Nanobody design against an ArsR family regulator from Paracoccus

A tryptophan on a helix, the only one in the target chain, was the most distinctive residue of this site. The target was an ArsR family transcriptional regulator from Paracoccus, possibly just one domain of it, and the binder was a nanobody (VHH). All structures and binding outcomes described here came from computational prediction, and none was measured.

Target sequence: MPDHGSNQTRTLEVITAEHRALAILRALARSPSGRSNEEILGSWLGQLGMPSSRVTLRDTLDHLATRGLIAISQIQNLKVAEITRQGQEVGEGIVVTEGISRPGADCSY

Starting nanobody: QVQLQESGGGLVQAGGSLRLSCAASGSTVSSYSTTWYRQAPGKQREWVATMFSSGGTNYASSVEGRFTLSRDNAKNTVYLQMNSLKPEDTAVYYCNLFVNFRDYWGQGTQVTVSS

This is the structural model for those sequences.
Amino acid sequence: MPDHGSNQTRTLEVITAEHRALAILRALARSPSGRSNEEILGSWLGQLGMPSSRVTLRDTLDHLATRGLIAISQIQNLKVAEITRQGQEVGEGIVVTEGISRPGADCSY
Amino acid sequence: QVQLQESGGGLVQAGGSLRLSCAASGSTVSSYSTTWYRQAPGKQREWVATMFSSGGTNYASSVEGRFTLSRDNAKNTVYLQMNSLKPEDTAVYYCNLFVNFRDYWGQGTQVTVSS
């Protein structure tokens, strides 16, 4: 909860991170198998203008997994993410959750 | 050009069942994710269920256990079997196919569940 009532002031970095998290959930939900890997997700985020380092991307994936929004597996040194039902409800804007942007009905990603 | 046609809507009493169909042309349902959404008057569109190309499915918690997706690849059609219907399921139901980063929508089919 913001302290002295400054809810209007989020940094660009925080806003970008919220959109990055949403973009990951939406990309997974629209993938043919509901799954994708960190290389594909990283490239997609770059195309959307939300690039992230591998460390930042992995931290984001870990955070989403801790909240039950994705399941992570690993093949050699490659993280693979799969959407859960709860993650899809967030990515579709049914459930609003802290740290993840809520999509509008016309969300482009 | 991808086109989707929903059918199977209608008026039904609470506790009843309906089966919706989403027939596609211009693309194949088995190669992409097919999603059902619904929209009640004055409300935002709500995700209902998704069938992935693998045949795997996810359902919104509000319909889990009552609605079932299936697919007939020969007819290029995805079905939504809706059982134990409730008045809150009343909505226009839309199917969506996501092809090459574009959403394709059908015209919708009305489902009305009377109490």

Residues are numbered sequentially along each chain, without an antibody numbering scheme. Besides that tryptophan, Trp44, the target offered a helix ending at Arg30, a loop from Ser31 to Gly34, and a helix bearing Arg85, Gln88, Glu89 and Glu92. In the starting model, the binder's CDR3 lay against Arg30 and Trp44, CDR1 and CDR2 met the loop, and CDR2 and the framework covered the Gln88 helix. Each candidate carried one swap in the binder and was compared with the running best, initially the starting nanobody.

T50D, in CDR2, was predicted to impair binding severely. The binder's Thr50 had hydrogen bonded to the target's Gln88, whereas the aspartate variant could not be placed with confidence. Aspartate can accept a hydrogen bond, but it lacks threonine's donor hydroxyl and brings a charge that may be costly to bury.

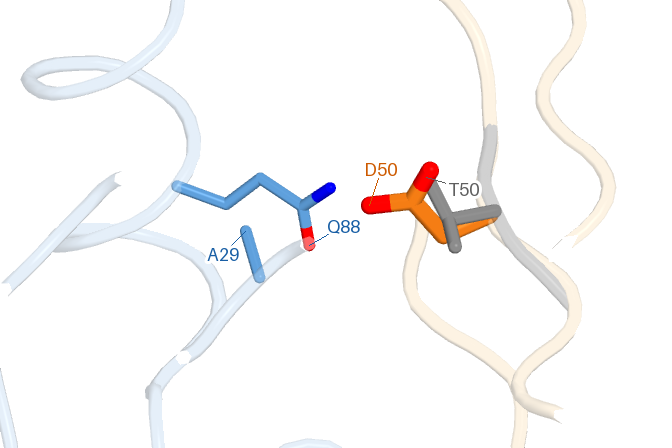
T50D laid onto the earlier design's pose near target Ala29 and Gln88, with the old side chain gray, the new one orange and target residues blue. Here and below, any dashes link polar atoms that lie close in one sampled model; the discussion ignores those that don't recur across predictions.

With F98L, in CDR3, the modelled interface deteriorated sharply. Phe98 had rested against the target's Arg30, and no reliable pose emerged for leucine. An aromatic face can lie along an arginine's chain and its flat, charged tip, so hydrophobicity alone was probably not enough here.

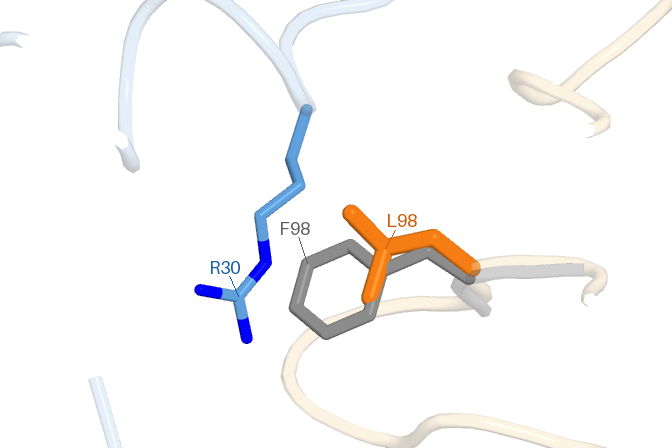
F98L laid onto the earlier design's pose, beside target Arg30.

N58F, in CDR2, was disfavored by the calculation. Asn58 had both leaned on the target's Arg85 and hydrogen bonded to its Gln88. The variant's placement was uncertain, but a phenyl ring, however well it might suit an arginine, cannot supply that hydrogen bond.

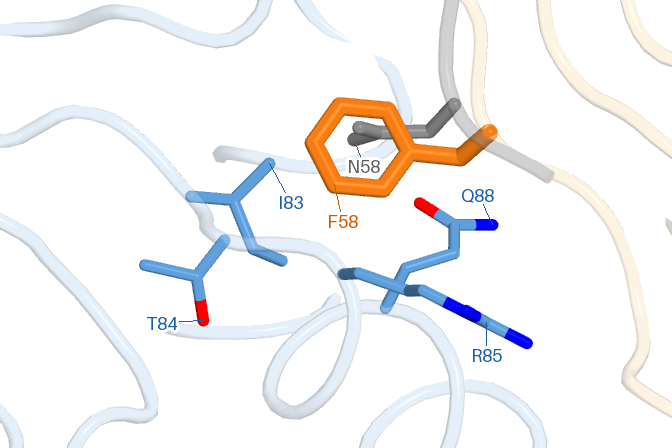
N58F with target Ile83, Thr84, Arg85 and Gln88.

N58H was far inferior by the score and gave no dependable binding mode. Histidine can form hydrogen bonds, so polarity alone did not appear to satisfy this position. The size and geometry of the asparagine amide may have been what let it reach the target's Gln88 while fitting against Arg85.

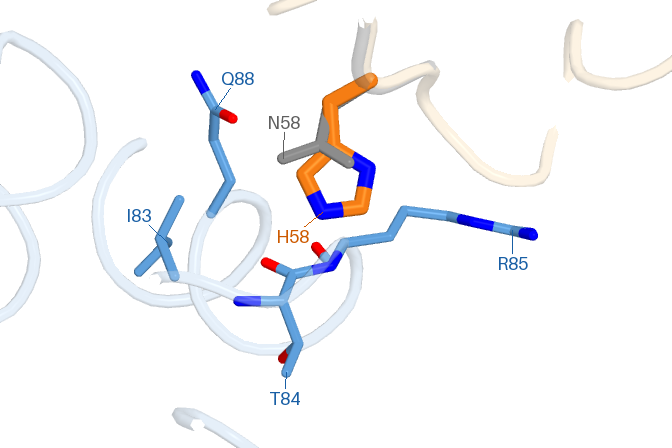
N58H laid onto the earlier design's pose, near target Arg85 and Gln88.

Predicted binding was greatly reduced by F98Q. A flexible polar amide took the place of the ring on the target's Arg30, and the position of the binder became uncertain. Glutamine could in principle hydrogen bond to arginine, but that evidently did not make up for a broad packing surface.

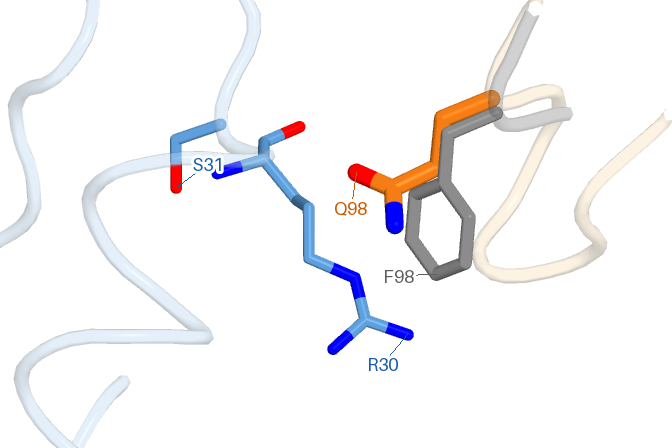
F98Q laid onto the earlier design's pose, beside target Arg30 and Ser31.

The calculation strongly disfavored N58V and settled on no trustworthy pose. Valine is close to asparagine in size, but it is branched near the backbone and has no polar group for the target's Gln88. With phenylalanine and histidine, it suggested that position 58 needed both compactness and a well-placed hydrogen bonding group.

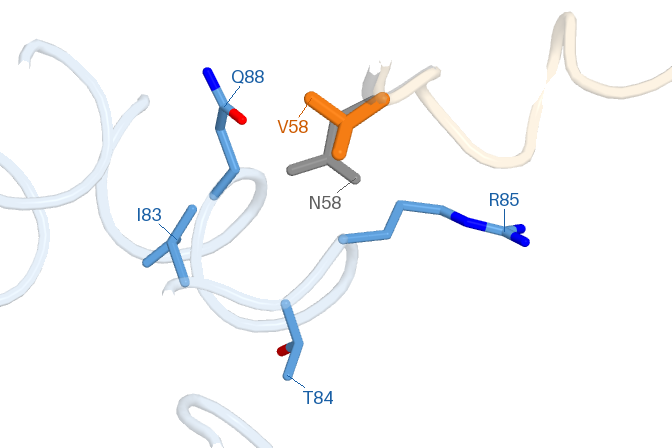
N58V laid onto the earlier design's pose, near target Arg85 and Gln88.

F101V, in CDR3, made the modelled interface much worse. Phe101 had packed ring against ring with the target's Trp44, while the valine variant had no credible placement. A short aliphatic side chain would be expected to cover much less of the indole.

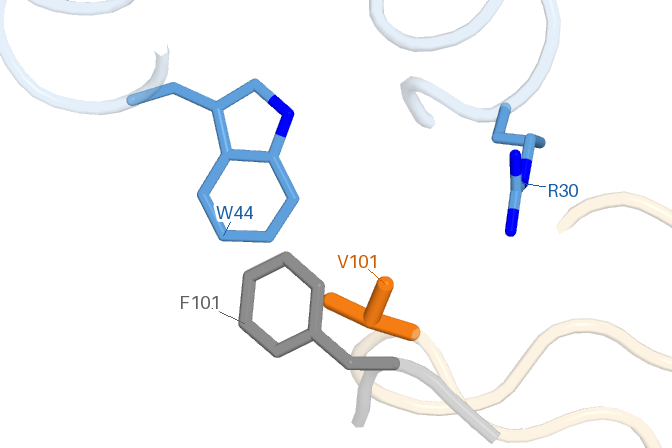
F101V laid onto the earlier design's pose, with target Arg30 and Trp44.

F52W, in CDR2, was predicted to weaken binding greatly. Phe52 had nestled against the target's Ala29, Pro32, Ser33 and Gly34, small residues that leave the backbone accessible to a flat ring. Tryptophan yielded no convincing complex, perhaps because its larger ring system did not fit that contour.

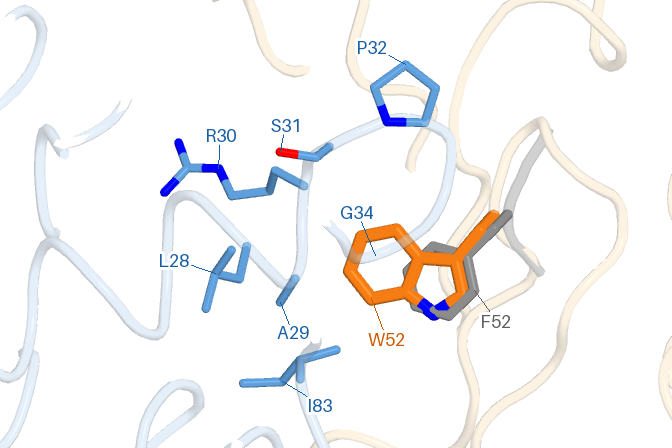
F52W laid onto the earlier design's pose, with target residues including Ala29, Pro32, Gly34 and Ile83.

For S33H, in CDR1, predicted binding fell steeply. The binder's Ser33 had hydrogen bonded to the backbone of the target's Ser31, and with histidine the pose was unresolved. So close to the target's main chain, there was probably little room for an imidazole ring.

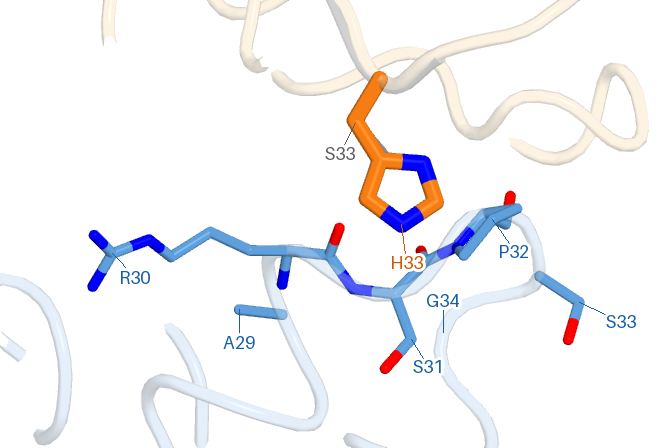
S33H laid onto the earlier design's pose, beside target Ala29 through Gly34.

F52Q scored far below the running best, without a well-defined complex. Glutamine is slimmer than phenylalanine, so excess bulk was an unlikely cause. More plausibly, a flexible polar chain could not reproduce the flat, nonpolar contact with the target's Ala29 and the Pro32 loop.

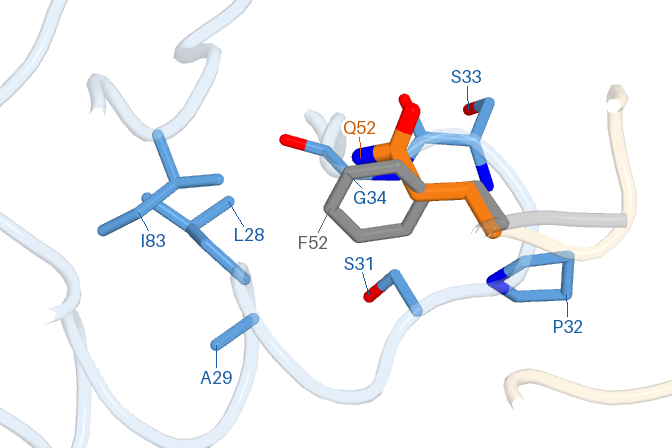
F52Q laid onto the earlier design's pose, with target residues including Ala29, Pro32, Ser33 and Gly34.

The modelled interface deteriorated badly with F98V, and the binder could not be positioned reliably. Valine is shorter even than leucine and would probably leave most of the target's Arg30 uncovered, again pointing to a need for a broad side chain.

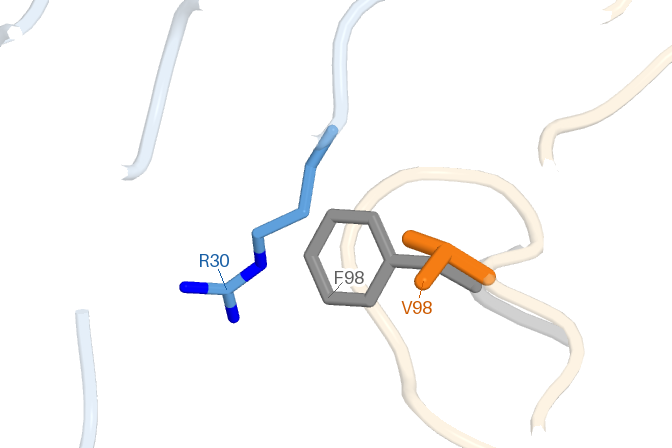
F98V laid onto the earlier design's pose, beside target Arg30.

F52L was heavily disfavored, with no secure pose. Leucine kept the nonpolar character of Phe52 but gave up its planar shape. The target's surface from Ala29 to Gly34 therefore seemed to select for shape as well as hydrophobicity.

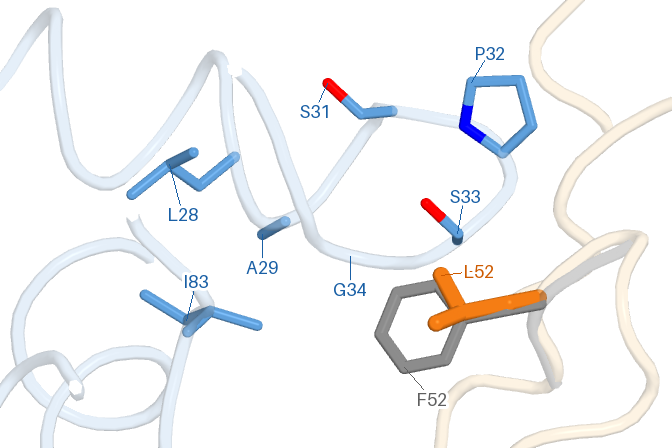
F52L laid onto the earlier design's pose, with target residues including Ala29, Pro32, Ser33 and Gly34.

F98M was predicted to impair binding markedly, and its placement was also doubtful. Methionine is long and adaptable, yet it did not stand in for the ring on the target's Arg30. What it shared with leucine, glutamine and valine was the absence of an aromatic face. No swap had been kept up to this point.

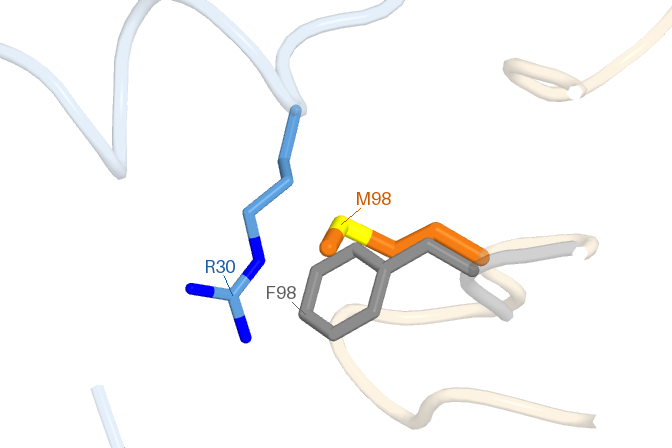
F98M laid onto the earlier design's pose, beside target Arg30.

S53V, in CDR2, was predicted to improve binding and became the running best. Ser53 had packed on the target's Pro32 and hydrogen bonded to its backbone through both main chain and side chain. Valine lost the side-chain bond but kept the main-chain bond and the packing. Its methyl groups probably suited the nonpolar proline ring well enough to outweigh the missing hydroxyl.

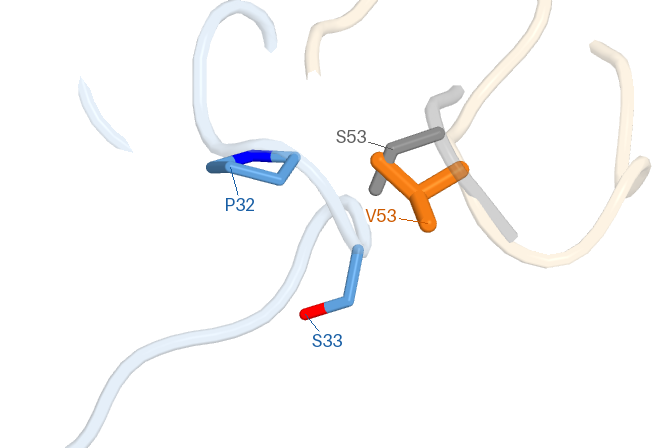
S53V with target Pro32 and Ser33.

F98W, made on the S53V design, was favored by the calculation and was carried forward too. Where phenylalanine had met only the target's Arg30, tryptophan also reached Ala27 and Trp44. The indole preserved an aromatic face for the arginine and spread over neighboring nonpolar surface, which likely explained the gain. It came despite the loss of a hydrogen bond between the binder's framework Ser61 and the target's Glu89.

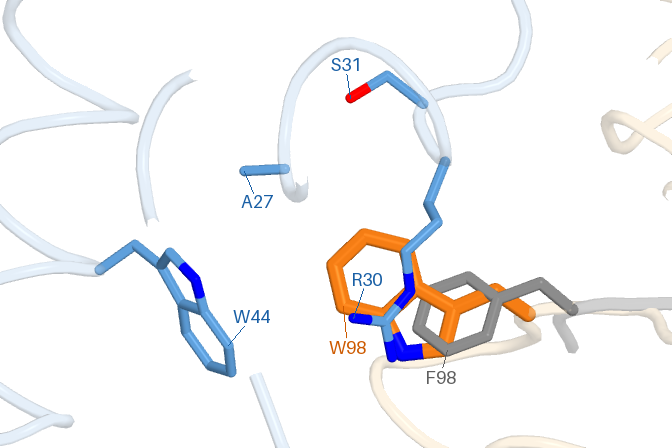
F98W with target Ala27, Arg30, Ser31 and Trp44.

F52Y was far inferior by the score to the S53V/F98W running best. In that design, Phe52 touched the target's Ile83 as well as Ala29 and the loop. Tyrosine stayed on Pro32, Ser33 and Gly34 and gained hydrogen bonds to Gln88 and the Ala29 backbone, but no longer packed on Ala29 or Ile83. The hydroxyl may have pushed the ring out of a close nonpolar fit, a loss that new hydrogen bonds did not repay.

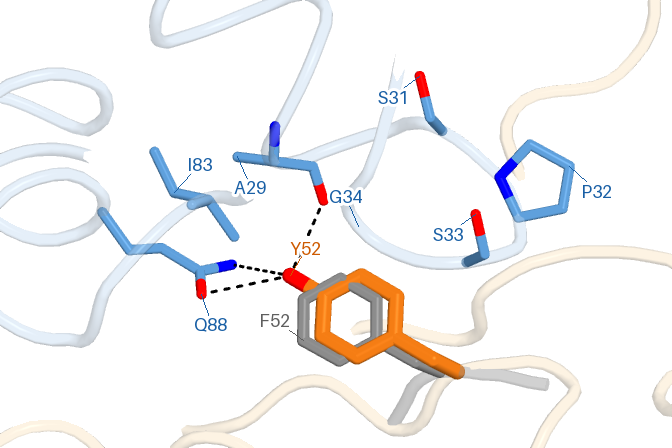
F52Y with target residues including Ala29, Pro32, Ile83 and Gln88.

Predicted binding dropped substantially with F101Y. Tyrosine lay against the target's Trp44 just as phenylalanine had, so the contacts did not explain the result. One possibility was that the hydroxyl lost contact with water without finding a partner.

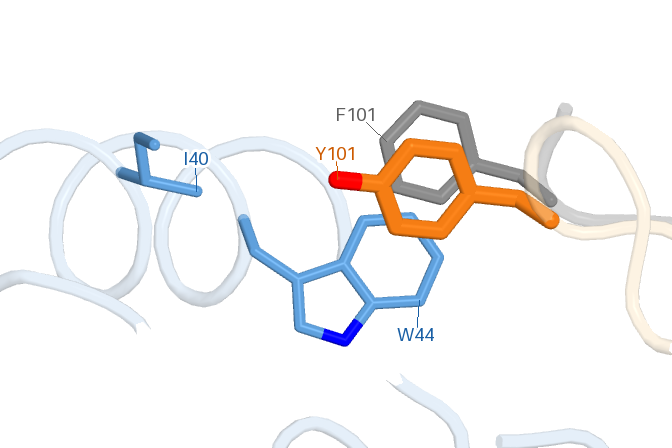
F101Y with target Ile40 and Trp44.

F101V, now tested on the S53V/F98W design, was again strongly disfavored. This time the model showed valine still touching the target's Trp44, while the binder's Trp98 lost its contact with Ala27. The phenyl ring at position 101 may thus have both covered Trp44 and helped hold its CDR3 neighbor in place.

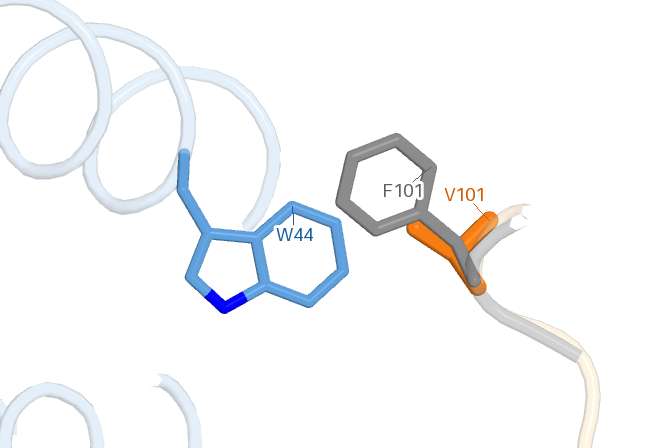
F101V with target Trp44.

With S33A the modelled interface improved, and this candidate became the running best. In the preceding design, the binder's Ser33 had hydrogen bonded to the backbone of the target's Arg30, a shift from its original partner, Ser31. Alanine only grazed the target's Ala29 through Pro32. The contacts gave no clear reason for the gain, though the opposite result with histidine suggested that small size mattered more than a hydrogen bond.

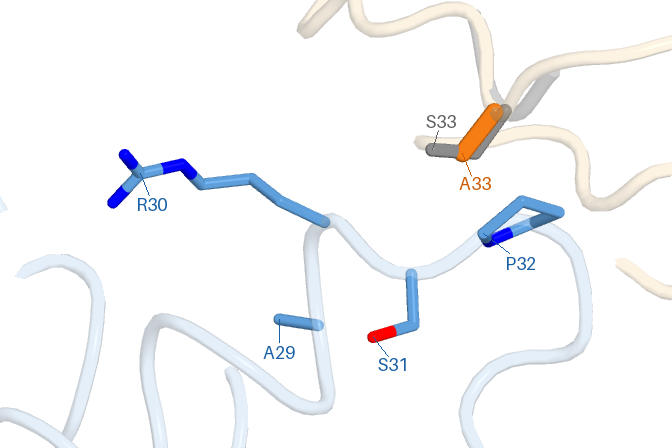
S33A with target Ala29, Arg30, Ser31 and Pro32.

The best design overall was S33A/S53V/F98W. It was far superior to the starting nanobody by the score, and its interface was predicted with confidence.

Final nanobody: QVQLQESGGGLVQAGGSLRLSCAASGSTVSSYATTWYRQAPGKQREWVATMFVSGGTNYASSVEGRFTLSRDNAKNTVYLQMNSLKPEDTAVYYCNLWVNFRDYWGQGTQVTVSS

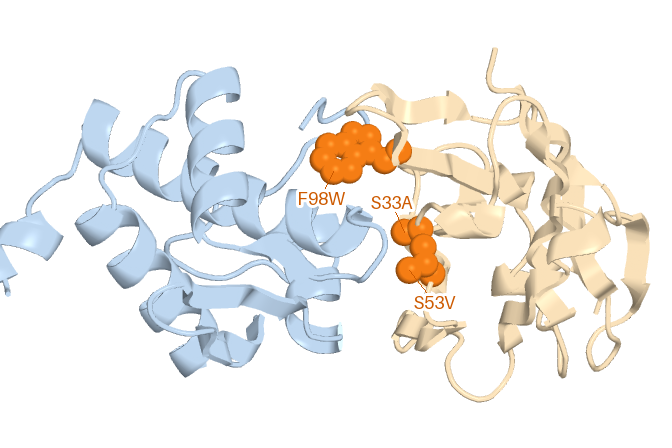
The whole final complex, with the target pale blue, the binder pale orange and the side chains that differ from the start as orange spheres.

In the final model, the binder's framework Tyr37 met the target's Glu92, and its Trp47 lay on Gln88, Glu92 and Ile94. The binder's Gln44 and Arg45 contacted the target's Ala105. These positions were never varied, so their preferences remained unknown. The starting salt bridge between binder Glu64 and target Arg85 was no longer present.

For this target, the predictions favored aromatic side chains matched closely to each patch: tryptophan at binder position 98 over the target's Ala27, Arg30 and Trp44, phenylalanine at 101 against Trp44, and phenylalanine at 52 against Ala29, the Pro32 loop and Ile83. Along that loop they favored compact nonpolar residues, with valine at binder position 53 and alanine at 33. Around the target's Gln88 they favored the small, neutral hydrogen bonding side chains of binder Thr50 and Asn58. They disfavored non-aromatic replacements for any of the three rings, tyrosine at 52 or 101, tryptophan at 52, histidine at 33, aspartate at 50, and rings or valine at 58.